The target is a YkgJ family cysteine cluster protein from Planctomycetaceae.

Target sequence: MFDSEQQREEFDRAVDEIYDWVDAQVRAASPRCEISGRCCKFREYGHRLYITAVESERLQQAELPDDRRDWTVEQVRQQCPYQVQGRCTAREHRPLGCRIYFCDPSFDEKSCEITEEALNRLKRIHEEFDQPWIYQDLASYLGRESGK

Starting minibinder sequence: NLVEFSEEEKEFLRKNIAKVLMFLINPGPGDATPEELAELKRIYRKLKDHFKDAFEMFIHIRRAIQ

Folding the sequences together gives this model.
């Protein structure tokens, strides 16, 4: 929780600077890299996407399609609710992992280097702004708990 | 929190560092072979009780294999 709106805006700018840096690194390493749907197809590619709690709050500023608002955790683990017709509709609200994760596989080592540096920087600004570092599977933030 | 790796484990981690990152962030099978997945799971079990999240585990691995 931020002490003021100005502090929140400063934090958001710092997050945006990290995202801009990542986007530039990805463009420099793979100039034809485009946002793919791969990070959003969790079941198909056998992965999940970890994001911070603050990233989740920023992501949820993007509007979800009506038919996806009530997806359960299990449904979100199959596919990100922001993927519509092979495109990510979260746009500027995409968390860090969506910006790096599905560039060309030939950039595996570069991808790791970019990810490590970006997460280090993101963790530092959480500490600077006294925000809790909570880093969990995206589905745990977006999915509704199933009835028992 | 000094989890040590054998030389064989270090070689595996170096060779597969992107799969390791994907496994720690997304603990599902990914594109790993069954043999790779078994090794990733075994390594994860060594780490999971010593670190508070997947990023801390990854940072430890990166340091250990330098």

All structures and changes in binding described here are computed, and none has been confirmed by measurement.

## Mutant 1

The mutant carries Pro27Asn; predicted target binding is diminished. In the starting design, Pro27 lies in the loop after the binder's helix 1 and rests against target Tyr50. With asparagine, the complex cannot be modelled reliably. Loss of proline's rigidity or nonpolar surface may be responsible, and the starting sequence remains the working design.

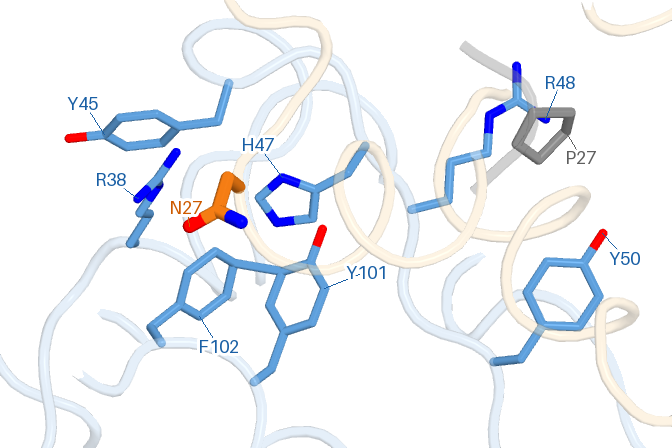
Pro27Asn laid onto the earlier pose, with the old side chain gray, the new one orange and target residues, including His47, Arg48 and Tyr50, blue. Each close-up shows one of several predicted models, with close polar atoms joined by dashes; some don't hold up in repeat predictions, and the text doesn't count them.

## Mutant 2

Following Asn26His/Ile59Gln, predicted binding is greatly enhanced. In helix 1, residue 26 moves from target His47 and Arg48 to Leu49. In helix 3, Ile59 lies against target Glu116, whereas Gln59 hydrogen-bonds to target Asn120 and Lys123. Binder Ala54 also gains contact with target Tyr50. An amide plausibly suits the polar patch around residue 59 better than a hydrocarbon does, although neither substitution is tested alone. Both enter the working design.

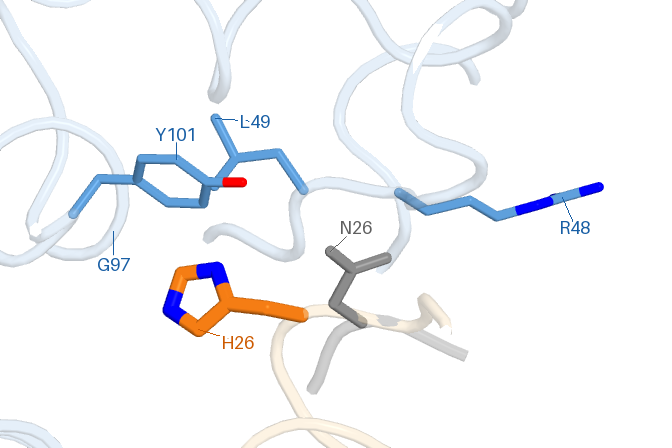
Asn26His near target Arg48, Leu49, Gly97 and Tyr101, with the old binder laid onto the new pose.

## Mutant 3

Relative to the working design, Leu21His/Gln59Glu is predicted to strongly disfavor complex formation. His21, in helix 1, retains leucine's contacts with target Cys112 and Thr115 and adds Glu116. Glu59 loses the hydrogen bonds to target Asn120 and Lys123, and the salt bridge from binder Glu56 to Lys123 disappears. New contacts elsewhere, including a backbone hydrogen bond between binder Ile25 and target Tyr50, do not compensate. Burial of a polar ring and disruption of the polar network may both contribute.

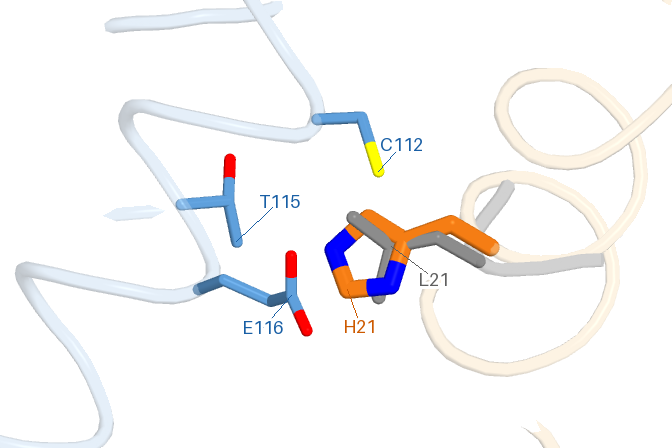
Leu21His beside target Cys112, Thr115 and Glu116.

## Mutant 4

The Pro27Val/Phe58Trp variant is expected to bind less tightly than the working design. Binder Pro27 lies against target Arg48 and Tyr50 and shares a backbone hydrogen bond with Arg48; valine trades these for contact with target Cys39. In helix 3, Trp58 keeps phenylalanine's contact with target Glu116 and adds a hydrogen bond to it. The lost loop contacts may outweigh that gain.

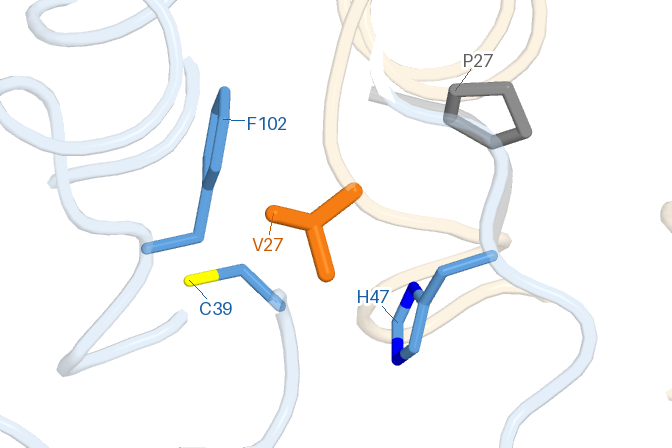
Pro27Val near target Cys39, His47 and Phe102, with the old binder laid onto the new pose.

## Mutant 5

With Pro27Asp/Asp53Asn, the binder's modelled grip on the target weakens. Asp27 forms a salt bridge with target Arg48 and a hydrogen bond to Tyr50, but lacks proline's backbone bond to Arg48. In the loop before helix 3, Asp53 hydrogen-bonds to target Trp133 and contacts Tyr135, whereas Asn53 only grazes Trp133. Aspartate is generally the stronger hydrogen-bond acceptor, which may matter here, but the two effects cannot be separated.

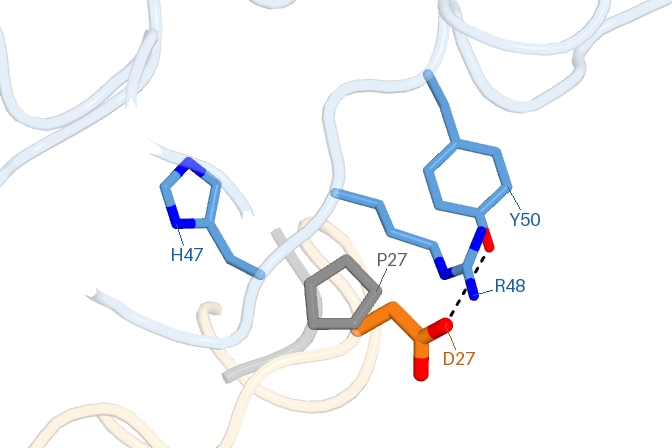
Pro27Asp beside target His47, Arg48 and Tyr50.

## Mutant 6

The affinity of the Asn1Pro/Pro27Gly variant is estimated to be lower than that of the working design. The binder's first residue makes no persistent target contact in either form. Gly27 gives up proline's packing and backbone hydrogen bond, merely brushing the target around Arg48, and binder Ala54 leaves target Tyr50. Glycine's flexibility and lack of a side chain may loosen the loop in this background.

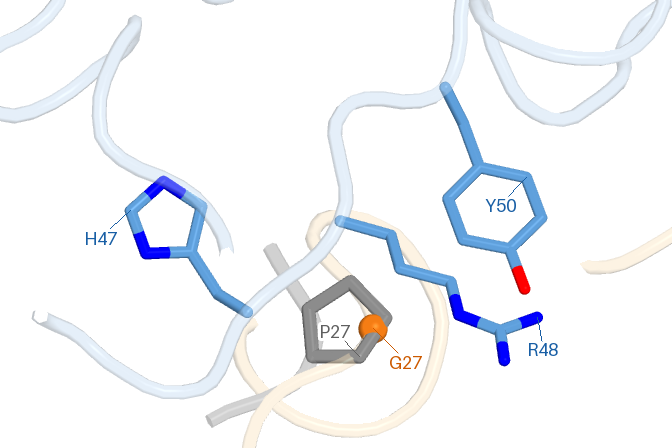
Pro27Gly beside target His47, Arg48 and Tyr50.

## Mutant 7

The mutant carries Asp53Leu/Phe58Trp; predicted target binding is sharply diminished. In the working design, Asp53 engages target Trp133 and Tyr135, and Phe58 lies against target Glu116. The mutant has no dependable bound model, so its contacts are unknown. A leucine side chain cannot accept a hydrogen bond from tryptophan, which offers one possible explanation.

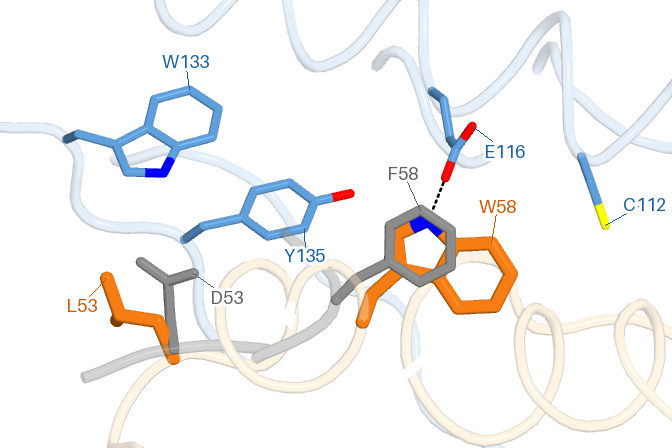
Asp53Leu/Phe58Trp with target Cys112, Glu116, Trp133 and Tyr135.

## Mutant 8

Following His26Tyr/Pro29Phe, predicted binding is essentially unaltered. Tyr26 keeps histidine's contact with target Leu49 and adds Cys39, His47 and Tyr101. In the binder loop, Pro29 only skims target Gly46, whereas Phe29 reaches target Arg38 and His47. These gains may be offset as binder Ala18 and Ala54 withdraw from target Asp108 and Tyr50, respectively. The pair is not carried forward.

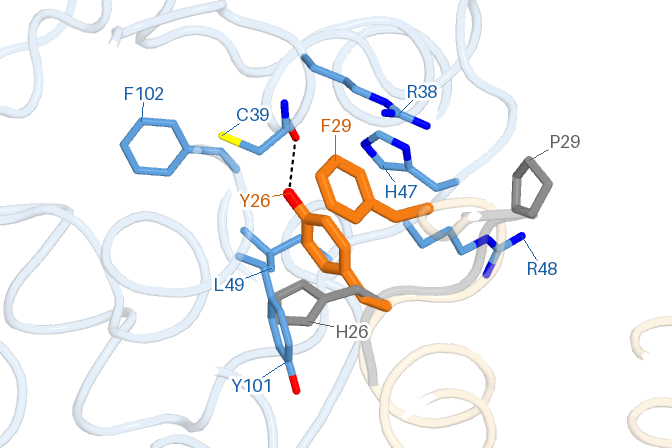
His26Tyr/Pro29Phe among target residues including Arg38, Cys39, His47, Leu49 and Tyr101.

## Mutant 9

Relative to the working design, Asp53Leu/Phe58Ile is predicted to strongly disfavor complex formation. The binder cannot be placed with confidence, leaving the fate of its contacts with target Trp133, Tyr135 and Glu116 unresolved. Mutant 7 shares both Asp53Leu and this outcome, which suggests that the aspartate matters, but both mutants also replace binder Phe58.

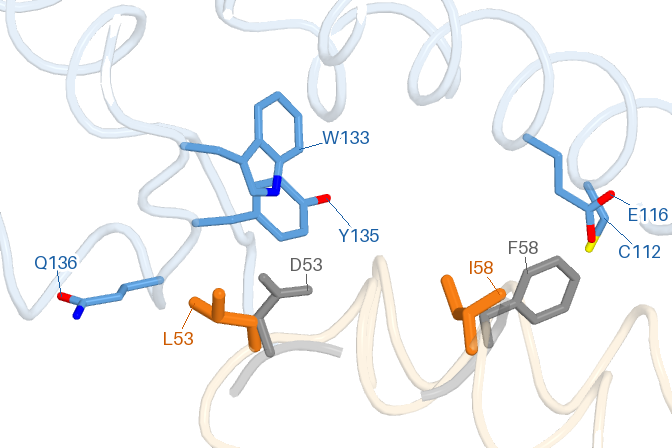
Asp53Leu/Phe58Ile with target Cys112, Glu116, Trp133, Tyr135 and Gln136.

## Mutant 10

The Pro27Gly/Gly30Lys variant is expected to bind more tightly than the working design. Gly27 again forfeits proline's contacts. However, loop residue 30, previously without a stable partner, now lies against target Tyr101 and hydrogen-bonds to the backbone of target Phe102. The backbone of binder His26 also gains hydrogen bonds to target His47 and Arg48. The contrast with mutant 6 suggests that lysine helps the more flexible loop settle differently. Both substitutions are carried forward.

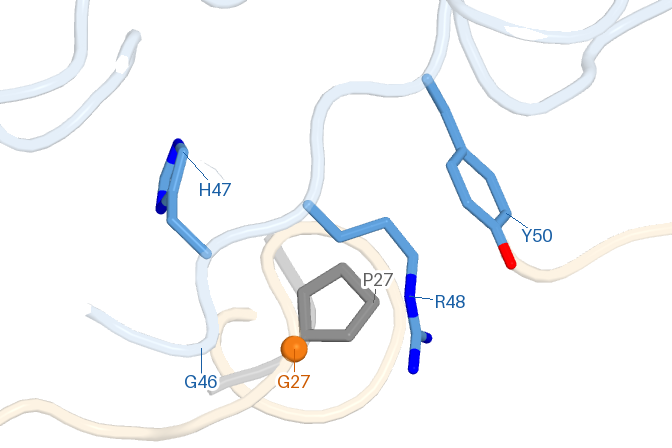
Pro27Gly beside target Gly46, His47, Arg48 and Tyr50.

## Mutant 11

With Leu24Tyr, the binder is predicted to grip the target much less well. Leu24, in helix 1, makes only glancing contact with target Arg48 and Tyr50, and tyrosine only with Tyr50. Binder His26 loses its packing and hydrogen bond with target His47, while binder Met22 gains contact with target Tyr101. The direct contacts do not explain so large an effect; the bulkier ring may disturb the binder's own packing.

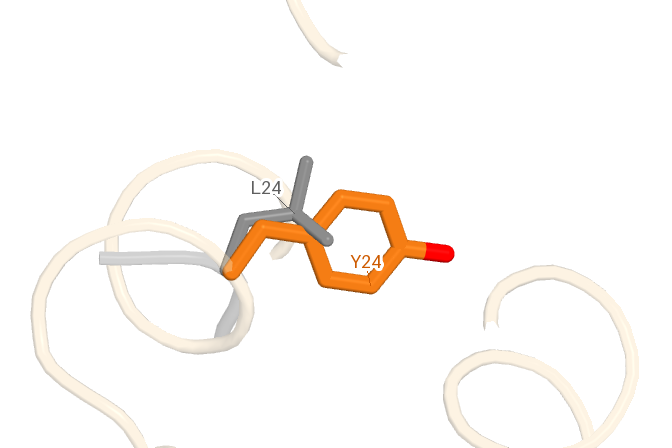
Leu24Tyr, with no target residue close enough to be drawn.

## Mutant 12

The computed affinity of the His26Trp/Ala54Tyr variant is lower than that of the working design. Trp26 reaches target Gly97, Ile100 and Tyr101 but loses the backbone-mediated hydrogen bonds to His47 and Arg48. In helix 3, Tyr54 meets target Tyr50, where alanine has no lasting contact. Binder Ala18 and Arg62 lose packing against target Asp108 and Glu116, respectively. Together, the large rings may gain local contact by displacing other parts of the interface.

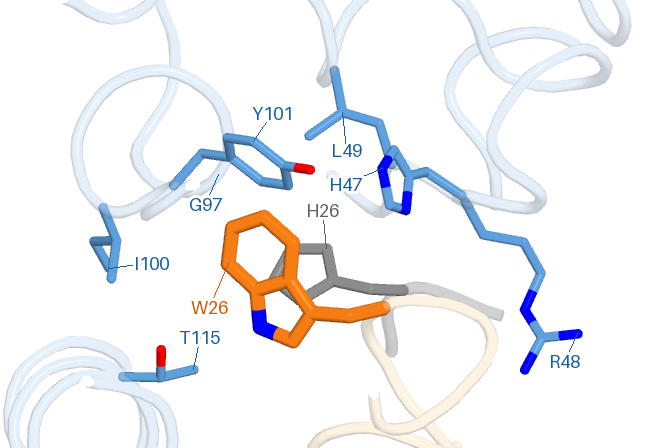
His26Trp among target residues including His47, Arg48, Gly97, Ile100 and Tyr101.

## Mutant 13

The mutant carries Lys52Glu; predicted target binding is diminished. Lys52, in the loop before helix 3, hydrogen-bonds to the backbone of target Trp133, whereas Glu52 finds no regular partner. Binder His26 also exchanges its bonds to target His47 and Arg48 for one to Thr115. A carboxylate cannot replace lysine as a hydrogen-bond donor, which may allow the binder to shift.

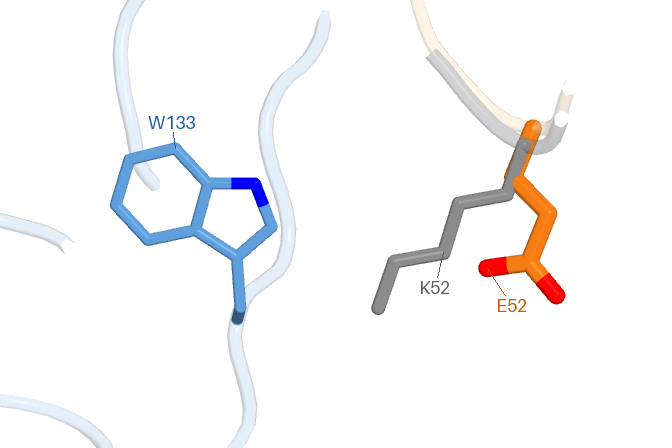
Lys52Glu beside target Trp133.

## Mutant 14

Following Met22Arg/Ala54Pro, predicted binding is enhanced. Met22, in helix 1, only grazes target Asp108 and Ser111, whereas Arg22 lies along Asp108 and forms a salt bridge with it. Unlike alanine, Pro54 nestles against target Tyr50 and Tyr135, and it sits at the start of helix 3, where proline is generally tolerated. Either charge pairing or ring packing may outweigh the loss of binder Ala18's contacts with target Asp108 and Glu109. Both substitutions join the working design.

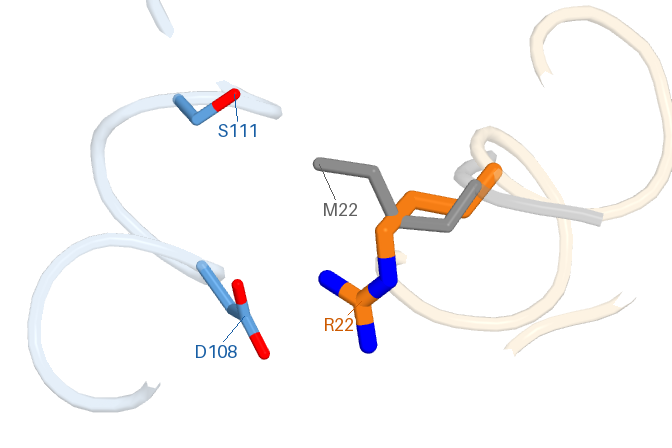
Met22Arg beside target Asp108 and Ser111.

## Mutant 15

Relative to the working design, Ile25Lys/Phe58Tyr is predicted to strongly disfavor complex formation. Ile25, in helix 1, lightly touches a largely hydrophobic target patch that includes Leu49, Tyr50, Leu119 and Tyr135. Lys25 rests against Tyr50, where its charge may be poorly accommodated. Tyr58 adds a hydrogen bond to target Glu116, but binder Ala18 and Leu21 leave target Cys112, and binder His26 loses its backbone bond to target Arg48.

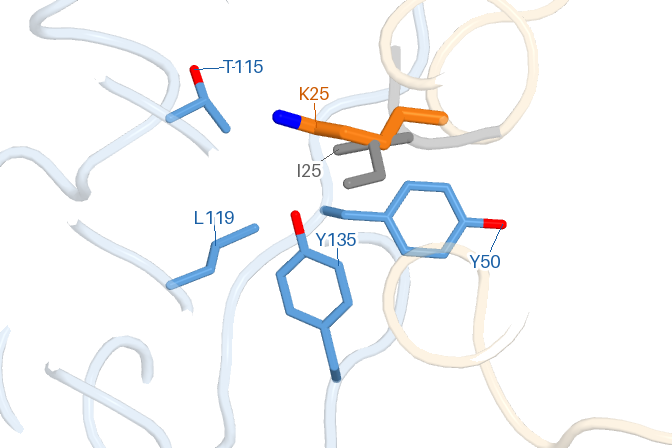
Ile25Lys with target Tyr50, Thr115, Leu119 and Tyr135.

## Mutant 16

The Ile25Phe/Lys52Val variant is expected to bind far less tightly than the working design. Phe25 engages target Leu119 and Tyr135 more fully than isoleucine does, and Val52 loses lysine's now marginal contact with target Trp133. The backbone bond between binder His26 and target Arg48 again disappears. A longer side chain at position 25 may hold the backbones apart, although neither substitution there is tested alone.

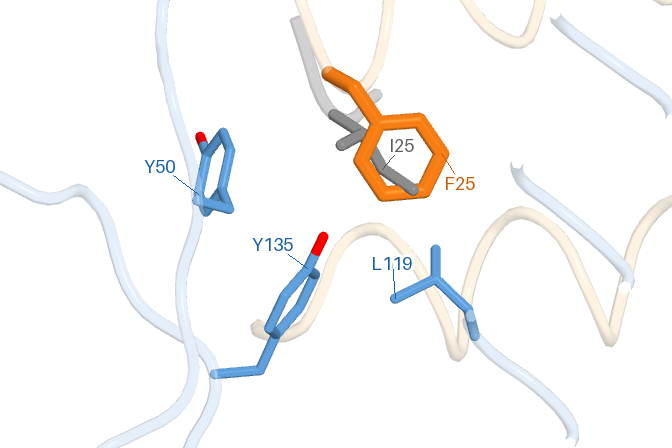
Ile25Phe with target Tyr50, Leu119 and Tyr135.

## Mutant 17

With Lys30Phe, the binder's modelled grip is about the same. In the current working design, Lys30 only brushes target Cys103, and Phe30 makes no sustained contact. Binder His26 loses its packing against target His47 at no evident cost. Position 30 seems to contribute little in this background, and lysine is retained.

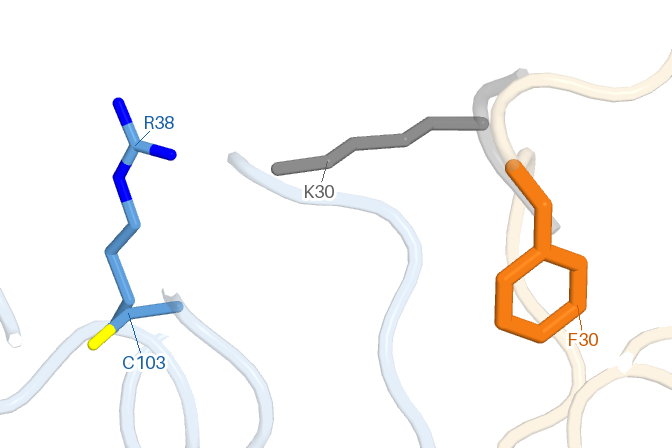
Lys30Phe near target Arg38 and Cys103.

## Mutant 18

The affinity of the Glu56Gln/Phe58Tyr variant is estimated to be lower than that of the working design. In helix 3, Glu56 forms a salt bridge with target Lys123, whereas neutral Gln56 only skims Lys123 and Trp133. Tyr58 again adds a hydrogen bond to target Glu116, and binder His26 loses contact with target His47. The added bond may be insufficient to replace the charge pair.

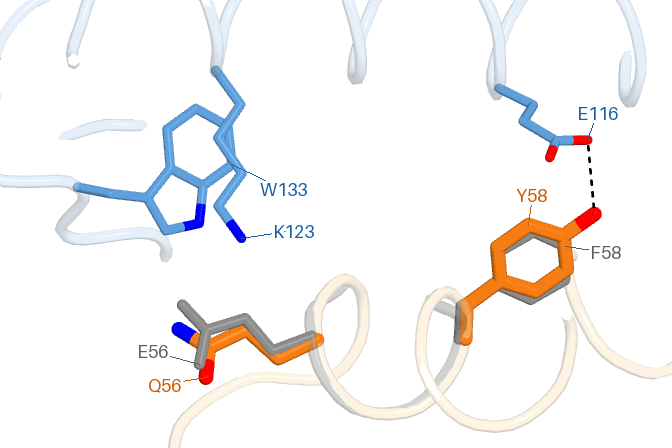
Glu56Gln/Phe58Tyr with target Glu116, Lys123 and Trp133.

## Mutant 19

The mutant carries His26Tyr; predicted target binding is enhanced. Tyr26 gives up histidine's contact with target His47 but preserves the backbone bond to Arg48. It also fits against target Gly97, Tyr101 and Thr115 and hydrogen-bonds to Thr115. Tyrosine appears to fill this site while keeping the backbone anchored, which tryptophan does not in mutant 12. Its different contacts in mutant 8 suggest that the benefit depends on the surrounding sequence. The substitution is retained.

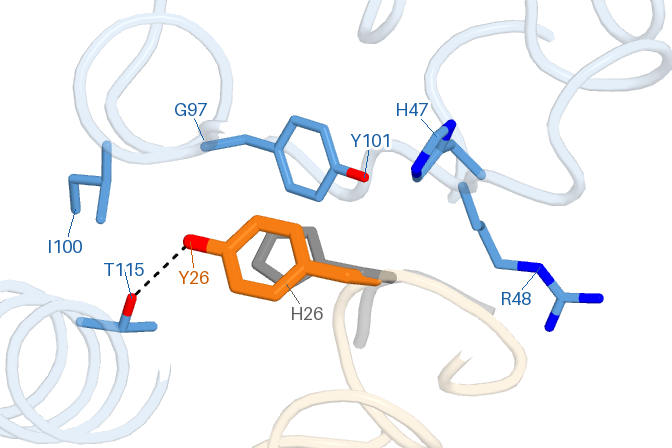
His26Tyr among target residues including Arg48, Gly97, Tyr101 and Thr115.

## Final design

Mutant 19 is the best design overall and is predicted to bind far better than the start, with a confidently modelled interface. It carries Met22Arg/Asn26Tyr/Pro27Gly/Gly30Lys/Ala54Pro/Ile59Gln.

Final sequence: NLVEFSEEEKEFLRKNIAKVLRFLIYGGPKDATPEELAELKRIYRKLKDHFKDPFEMFQHIRRAIQ

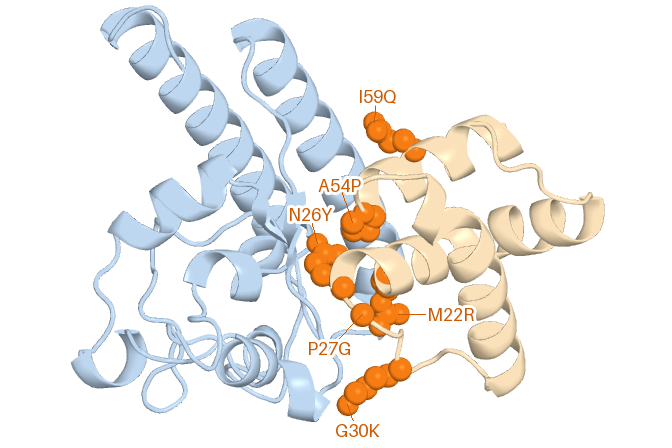
The final complex, with the target pale blue, the binder pale orange and the side chains that differ from the start as orange spheres.

On binder helix 1, the predictions favor leucine at position 21 against target Cys112 and Thr115, arginine at 22 opposite target Asp108, and tyrosine at 26, bonded to target Thr115 and, through its backbone, to Arg48. In and just before helix 3, they favor aspartate at 53 for target Trp133, proline at 54 against target Tyr50 and Tyr135, and polar partners for target Asn120 and Lys123, supplied by glutamine at 59 and glutamate at 56. Binder Phe55 covers target Leu119 and Tyr135, while binder Phe58 and Arg62 meet target Glu116; positions 55 and 62 are never varied. Among the retained substitutions, only the move to Tyr26 is isolated, so the others are supported as pairs.

The predictions disfavor tyrosine at binder position 24, glutamate at 52 and asparagine at 27, where proline is replaced to advantage only by glycine alongside Lys30. Paired substitutions also argue against lysine or phenylalanine at 25, histidine at 21 with glutamate at 59, and removal of the carboxylates at 53 and 56. Extra local contacts, such as a hydrogen bond from position 58, tend not to improve predicted binding when existing backbone bonds or salt bridges are lost.